# Redesigning an antibody Fv against a barstar family protein

The target was a barstar family protein from Gammaproteobacteria, and the binder was an antibody Fv, the paired variable domains of a heavy and a light chain.

Target sequence: MNKYTIDCVDFETELDFWNGYLAIVEPDGSEFFGKNLDAFWDALSAGGPGYPGDESSVIEVVNTETIRRFRDGNFYRALIKVAEDLNSEPFSSVRLVIR

Starting design: VH: EVQLQESGPSLVKPSQTLSLTCSVTGDSSRKVVWSWIRKFPGNKLEYMGYIFYSGDTYYHPSLKSRISITRDTSKNQYYLQLNSVTTEDTATYYCASGPLEVWGAGTTVTVSS VL: DIVLTQSPATLSVTPGDSVSLSCRASQSVRKMLHWYQQKSHESPRLLIKYANTLVSGIPSRFSGSGSGTDFTLSINSVETEDFGMYFCQQAYNNVRTFGGGTKLEIK

This is the structural model for those sequences.
Amino acid sequence: MNKYTIDCVDFETELDFWNGYLAIVEPDGSEFFGKNLDAFWDALSAGGPGYPGDESSVIEVVNTETIRRFRDGNFYRALIKVAEDLNSEPFSSVRLVIR
Amino acid sequence: EVQLQESGPSLVKPSQTLSLTCSVTGDSSRKVVWSWIRKFPGNKLEYMGYIFYSGDTYYHPSLKSRISITRDTSKNQYYLQLNSVTTEDTATYYCASGPLEVWGAGTTVTVSS
Amino acid sequence: DIVLTQSPATLSVTPGDSVSLSCRASQSVRKMLHWYQQKSHESPRLLIKYANTLVSGIPSRFSGSGSGTDFTLSINSVETEDFGMYFCQQAYNNVRTFGGGTKLEIK
Repeated sequence: MNKYTIDCVDFETELDFWNGYLAIVEPDGSEFFGKNLDAFWDALSAGGPGYPGDESSVIEVVNTETIRRFRDGNFYRALIKVAEDLNSEPFSSVRLVIR
Repeated sequence: EVQLQESGPSLVKPSQTLSLTCSVTGDSSRKVVWSWIRKFPGNKLEYMGYIFYSGDTYYHPSLKSRISITRDTSKNQYYLQLNSVTTEDTATYYCASGPLEVWGAGTTVTVSS
Repeated sequence: DIVLTQSPATLSVTPGDSVSLSCRASQSVRKMLHWYQQKSHESPRLLIKYANTLVSGIPSRFSGSGSGTDFTLSINSVETEDFGMYFCQQAYNNVRTFGGGTKLEIK
């Protein structure tokens, strides 16, 4: 079980969020990761580029006040939806926790 | 564009409280986090702490007993208060926005009798 | 606290030289390592984020590399405006420590 913490305190742009994910998780296929919510879902749910690896993972996202401003709140809402969908998947090896 | 300017006393006596103001001008509507950093003689940098626009704070553990970071959103100002200063608090003090991407010009504070 | 050790403390070079500055962390910070430049009488300027991501507006002669505990800032063909202090800073945990700095000076 791998545990990763993505601390959003330093994030000013969506690109910061994606680069922070890549920097802390260091996943396989980072160079092909699309750096968007669809690519993130694909990576975490189906093992596409950016996948955390074969070992089970918990990804915790903290200090999210910064990212709540992206897309007038729609980025954060979409991230919550990704987390809910992952946590409801019967075969998911990845848990996403948004605080 | 966001611009930051520190202001406050340049000389403070030991045991007193150091109070600094960070004044923010320009479009700060996308900035959520405001930080204080200091640079000691000898070029050592210390991240002192930050405040969210919401008012929530974080303080470096070594300063937690003496530091207070506050804000007045109606004046677009952020404040540093450091109690019980010693000569070891002599430094250049910076405020920064979006942790460490936009910095003020800095203000040098000397702690001396 | 995660201690960042920068070396060398001072690096004397001629404009046009290519240089590498080292930052070593006391424990793994993954790629959560940022680089700053501070020229005399100026505030710090962010150069590199996440070990190797060049900040917009920073010249391409700057690059970063490394992961875990060993990191390098490279300047290809140093220019006269590049002289000053260089700091690394970890963002792996809340303490947000800085390295002691490397002074880049004209030979």

The site on the target took in helical residues (D16, N19, G20, A23, I24, V25, E65, T66, R69), strand residues (Y4, D7) and loops (V9 to E12, E26, N63, R71). Numbering is sequential along each chain, without an antibody numbering scheme.

All structures and outcomes here came from a structural model, so they are predictions that no experiment has checked. Each step was made on, and compared with, the best design so far, called the parent.

## 1. Heavy-chain F52→Y

F52, in CDR-H2, rested against target V9, N63 and E65. With F52→Y in the binder, predicted affinity was severely compromised.

The model could not place the variant reliably. Tyrosine adds only a hydroxyl, so the ring may have sat where that group had neither room nor a hydrogen-bond partner.

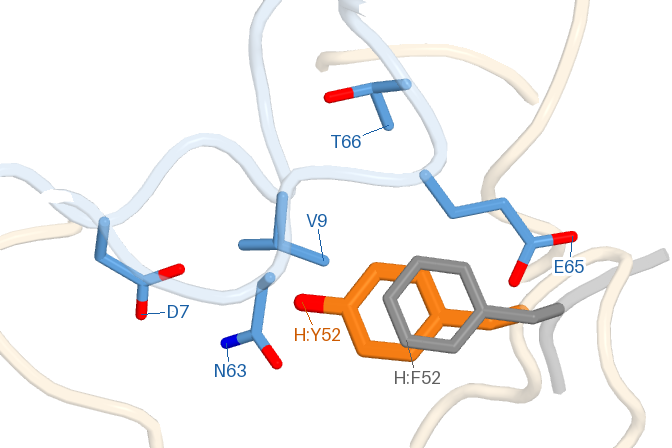
Heavy-chain F52→Y near target V9, N63 and E65, with the old side chain gray, the new one orange and target residues blue. Dashes in these pictures mark polar contacts in a single prediction; a bond that most other predictions lack is treated as absent in the text.

## 2. Heavy-chain K31→Y

K31, in CDR-H1, lay against target E12 and formed a salt bridge with it. The interface with K31→Y was predicted to be about as good as the parent's, and the parent was retained.

The tyrosine packed against E12 and hydrogen-bonded to it. Neighboring heavy-chain R30 gained a salt bridge to E12, while heavy-chain F52 lost touch with target V9. A neighbor taking over the charge pairing may explain why so little changed.

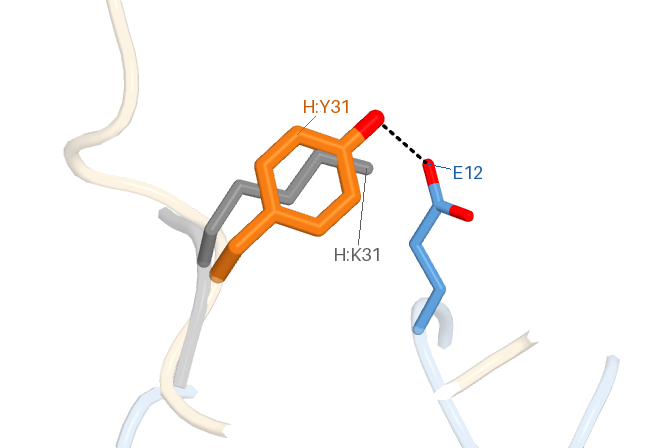
Heavy-chain K31→Y beside target E12.

## 3. Heavy-chain Y50→L + light-chain R30→L + light-chain N94→Q

Heavy-chain Y50, in CDR-H2, contacted target V9. Light-chain R30, in CDR-L1, hydrogen-bonded to the backbone of target I24 and V25, lay against I24 and E26, and salt-bridged E26. Light-chain N94, in CDR-L3, only grazed target D7. Together, the swaps greatly impaired predicted binding.

No dependable complex emerged. Leucine cannot supply the arginine's polar bonds, a plausible cost, but the three swaps could not be judged separately.

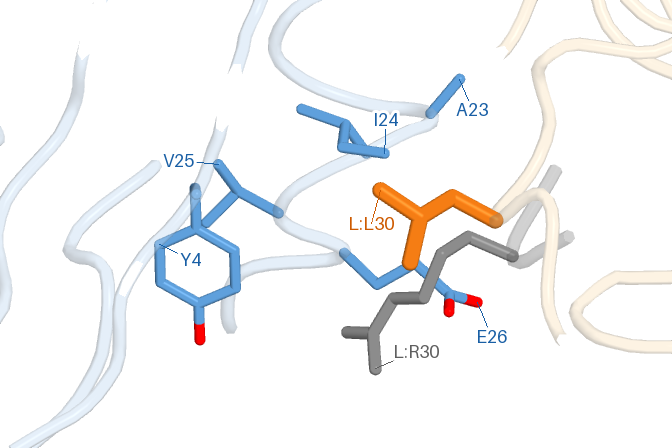
Light-chain R30→L near target I24, V25 and E26.

## 4. Heavy-chain V33→F

V33, in CDR-H1, made a small hydrophobic contact with target V9. The V33→F variant's predicted affinity decreased sharply.

Its position on the target was uncertain. Both side chains are nonpolar, so size was the likelier problem: a phenyl ring may not have fitted where two valines met.

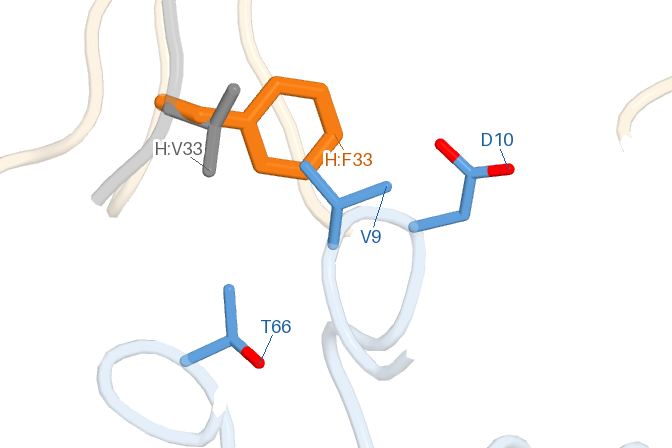
Heavy-chain V33→F near target V9, D10 and T66.

## 5. Light-chain K49→P

K49, a framework residue just before CDR-L2, formed a salt bridge with target D16. Introducing K49→P gave a much weaker predicted affinity.

The model found no convincing binding mode. Proline removes the positive charge and also constrains the backbone, so either the lost bridge or a distorted loop base could have been responsible.

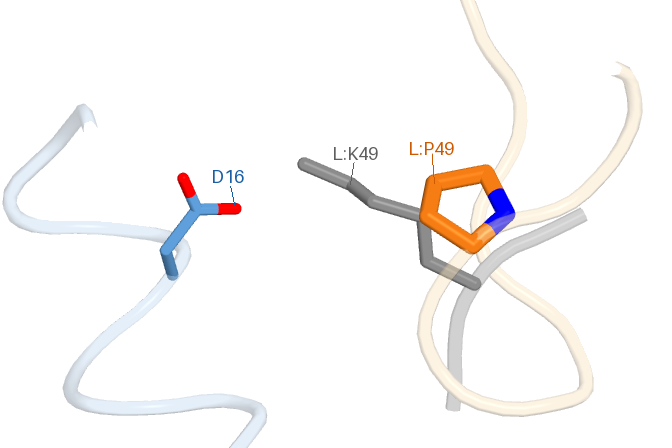
Light-chain K49→P near target D16.

## 6. Light-chain R30→G

This swap changed only the arginine that gripped target I24, V25 and E26. The interface with R30→G was predicted to be far worse than the parent's.

The variant had no trustworthy placement. Glycine gives up the packing, side-chain hydrogen bonds and salt bridge all at once. Along with step 3, this suggested that the arginine anchored this edge of the site.

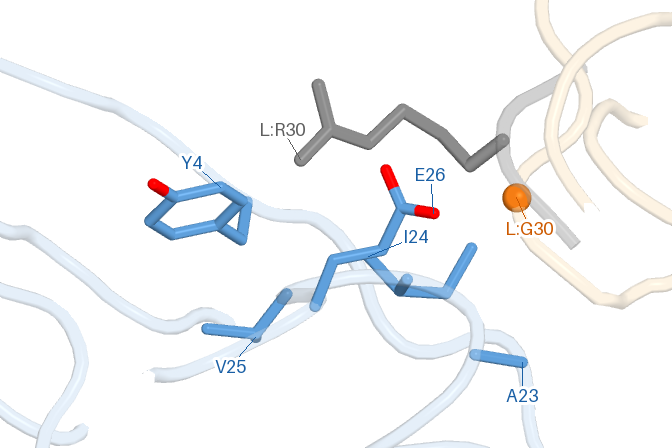
Light-chain R30→G near target I24, V25 and E26.

## 7. Heavy-chain P99→R

P99, in CDR-H3, sat against target D10. P99→R strongly impaired modelled binding.

No reliable complex was obtained. Arginine might seem a natural partner for an acidic loop, but a favorable charge helps only if the side chain fits, and this position probably lacked the space.

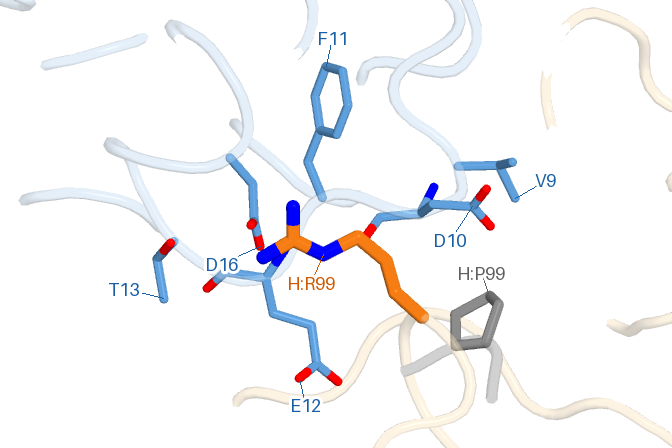
Heavy-chain P99→R near target D10, E12 and D16.

## 8. Heavy-chain S54→V

S54, in CDR-H2, hydrogen-bonded to target E65 through both its backbone and its side chain. The S54→V variant's predicted affinity fell steeply.

The model did not settle on an arrangement. Valine lacks the hydroxyl and would put a branched, nonpolar group beside a carboxylate, which likely made it a poor substitute.

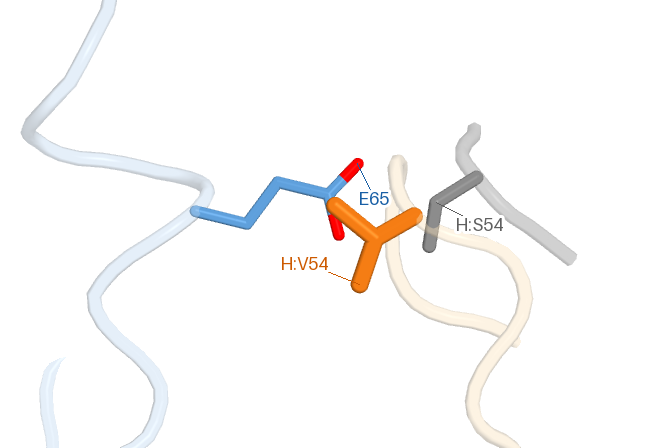
Heavy-chain S54→V beside target E65.

## 9. Light-chain Y50→N

Light-chain Y50, in CDR-L2, lay across target F11, N19, G20 and A23. With Y50→N introduced, predicted affinity was badly compromised.

The variant could not be positioned with confidence. Small residues such as glycine and alanine leave a flat patch on a helix that suits an aromatic ring, and asparagine was probably too small to cover it.

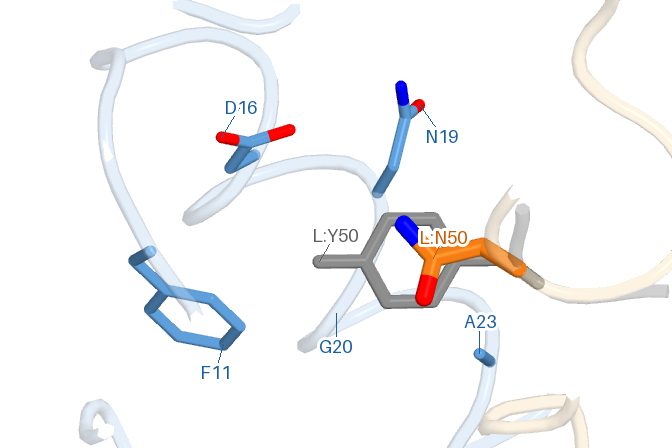
Light-chain Y50→N near target F11, N19, G20 and A23.

## 10. Heavy-chain S29→Y + heavy-chain F52→M + light-chain R96→V

The backbone of heavy-chain S29, in CDR-H1, hydrogen-bonded to target R69, and heavy-chain F52 contacted target V9, N63 and E65. Light-chain R96, in CDR-L3, salt-bridged target D7 and D10. The combination's interface was predicted to be much poorer than the parent's.

No credible complex resulted. Losing the arginine's bridges or the phenyl ring could each have mattered, but the blame could not be assigned.

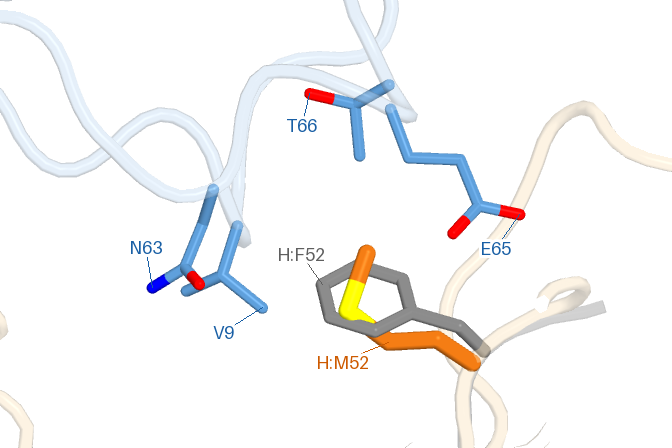
Heavy-chain F52→M near target V9, N63 and E65.

## 11. Heavy-chain E101→S

E101, in CDR-H3, held its negative charge close to that of target E12. E101→S greatly improved predicted binding, and the variant became the parent.

The serine hydrogen-bonded to E12. This single swap apparently did two jobs, removing a repulsion and putting a donor in its place.

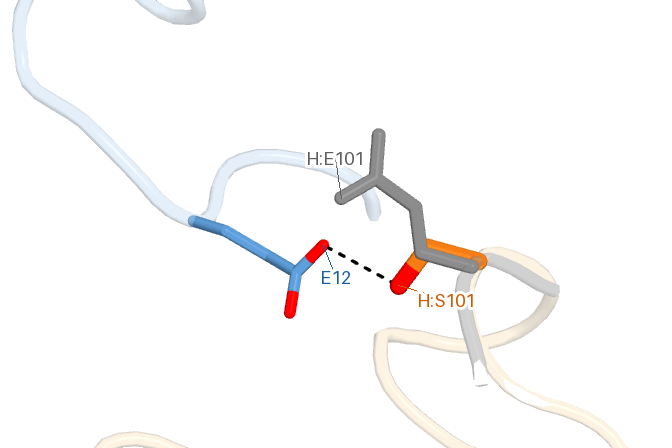
Heavy-chain E101→S beside target E12.

## 12. Heavy-chain D56→R + heavy-chain P99→G + light-chain N94→T

Heavy-chain D56, in CDR-H2, sat near the like charge of target E65. In this parent, heavy-chain P99 touched target V9 and D10, and light-chain N94 brushed target D7. The variant's predicted affinity increased, and all three swaps were carried forward in the new parent.

R56 salt-bridged target E65 and hydrogen-bonded to N63. The G99 backbone hydrogen-bonded to target E12, while T94 made no lasting contact. Elsewhere, heavy-chain S97 gained a hydrogen bond to E12, and light-chain Y50 now packed against target D16 and bonded to its backbone.

Relief of another repulsion may have helped. So may glycine, which has the backbone NH that proline lacks, without the bulk of the arginine in step 7. No swap could be credited alone.

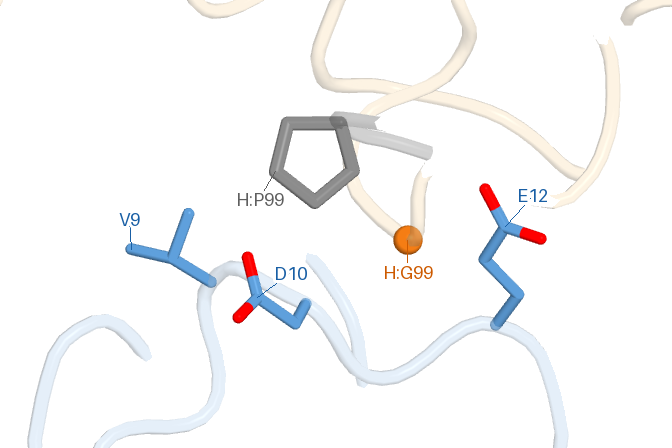
Heavy-chain P99→G near target V9, D10 and E12.

## 13. Light-chain Y50→K

Light-chain Y50 now covered target F11, D16, N19, G20 and A23 and hydrogen-bonded to the D16 backbone. Introducing Y50→K gave a drastically lower predicted affinity.

The model offered no secure placement. Despite the nearby aspartate, lysine did not stand in for tyrosine, which again suggested that the broad ring mattered.

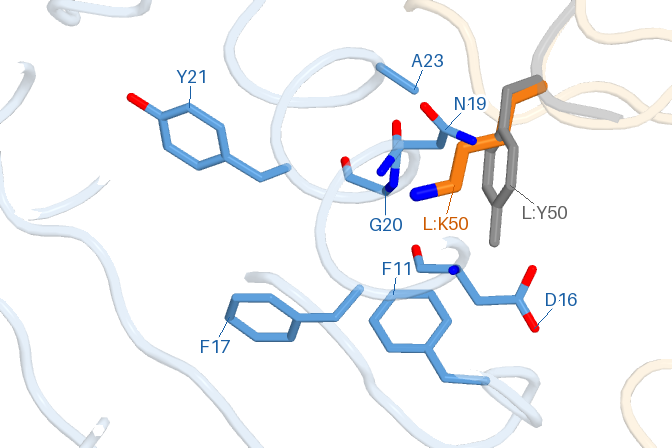
Light-chain Y50→K near target F11, D16, N19, G20 and A23.

## 14. Light-chain Y92→R

Y92, in CDR-L3, leaned on target I24. The interface with Y92→R was predicted to roughly equal the parent's, so the swap was not kept.

Arginine also packed against I24. Its long carbon chain probably supplied enough nonpolar surface, so this contact did not appear to need an aromatic ring.

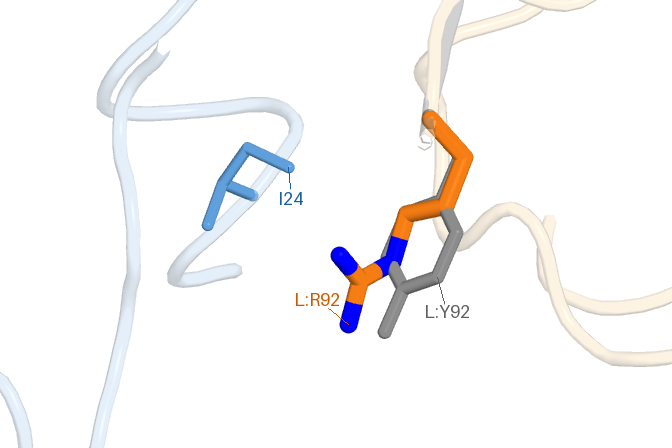
Light-chain Y92→R beside target I24.

## 15. Heavy-chain R56→Q

R56 salt-bridged target E65 and hydrogen-bonded to target N63. R56→Q hardly moved predicted binding, and the parent kept its arginine.

Glutamine made only glancing contact with N63, so the arginine's bonds seemed dispensable. If this position contributed in step 12, removing the aspartate probably mattered more than adding a positive charge.

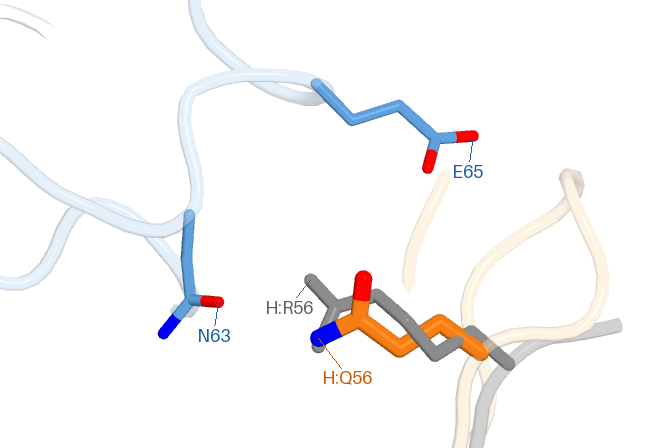
Heavy-chain R56→Q near target N63 and E65.

## 16. Heavy-chain S97→P + heavy-chain G99→K + light-chain Y50→A

In CDR-H3, S97 and the G99 backbone both hydrogen-bonded to target E12, while light-chain Y50 covered the target patch around G20. The variant's predicted affinity dropped markedly, and the parent stood.

The bound arrangement was unresolved. Losing the tyrosine echoed steps 9 and 13, and a long side chain at heavy-chain 99 echoed step 7. Proline could also have disturbed the loop, and these effects were not separable.

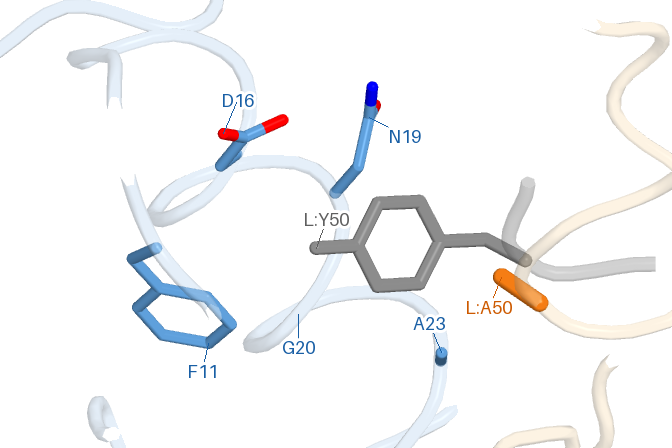
Light-chain Y50→A near target F11, D16, N19, G20 and A23.

## The resulting design and what the target wanted

The best design came from step 12 and carried heavy-chain D56→R + P99→G + E101→S, with light-chain N94→T. Its interface was modelled with confidence, and it was predicted to bind far better than the start.

Final design: VH: EVQLQESGPSLVKPSQTLSLTCSVTGDSSRKVVWSWIRKFPGNKLEYMGYIFYSGRTYYHPSLKSRISITRDTSKNQYYLQLNSVTTEDTATYYCASGGLSVWGAGTTVTVSS VL: DIVLTQSPATLSVTPGDSVSLSCRASQSVRKMLHWYQQKSHESPRLLIKYANTLVSGIPSRFSGSGSGTDFTLSINSVETEDFGMYFCQQAYNTVRTFGGGTKLEIK

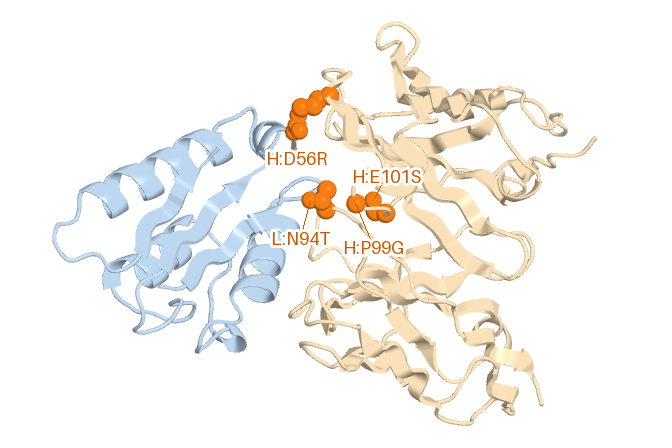
The whole final complex, with the target pale blue, the binder pale orange and side chains that differ from the start as orange spheres.

The predictions favored meeting this acidic site with hydrogen-bond donors and well-placed positive charges. Around target E12, that meant small heavy-chain residues: S101 most clearly, joined by S97 and G99. At heavy-chain 56, facing target E65, arginine and glutamine served about equally.

On the light chain, the predictions favored keeping R30 against target I24 to E26, K49 opposite D16, and the Y50 ring over G20 and A23. Light-chain R96 bridged target D7 and D10, though it was never changed alone. On the heavy chain, they favored F52 and S54 near target E65 and a small side chain at 33, although S54 and V33 were not among the final model's contacts. Heavy-chain 31 accepted lysine or tyrosine, and light-chain 92 accepted tyrosine or arginine.

The predictions argued against acidic side chains facing target E12 and probably E65, bulk at heavy-chain 33 or 99, and proline at light-chain 49. Adding positive charge was not enough in itself: the clearest predicted gain came from replacing a repelling glutamate with a small, neutral donor while leaving the anchoring residues in place.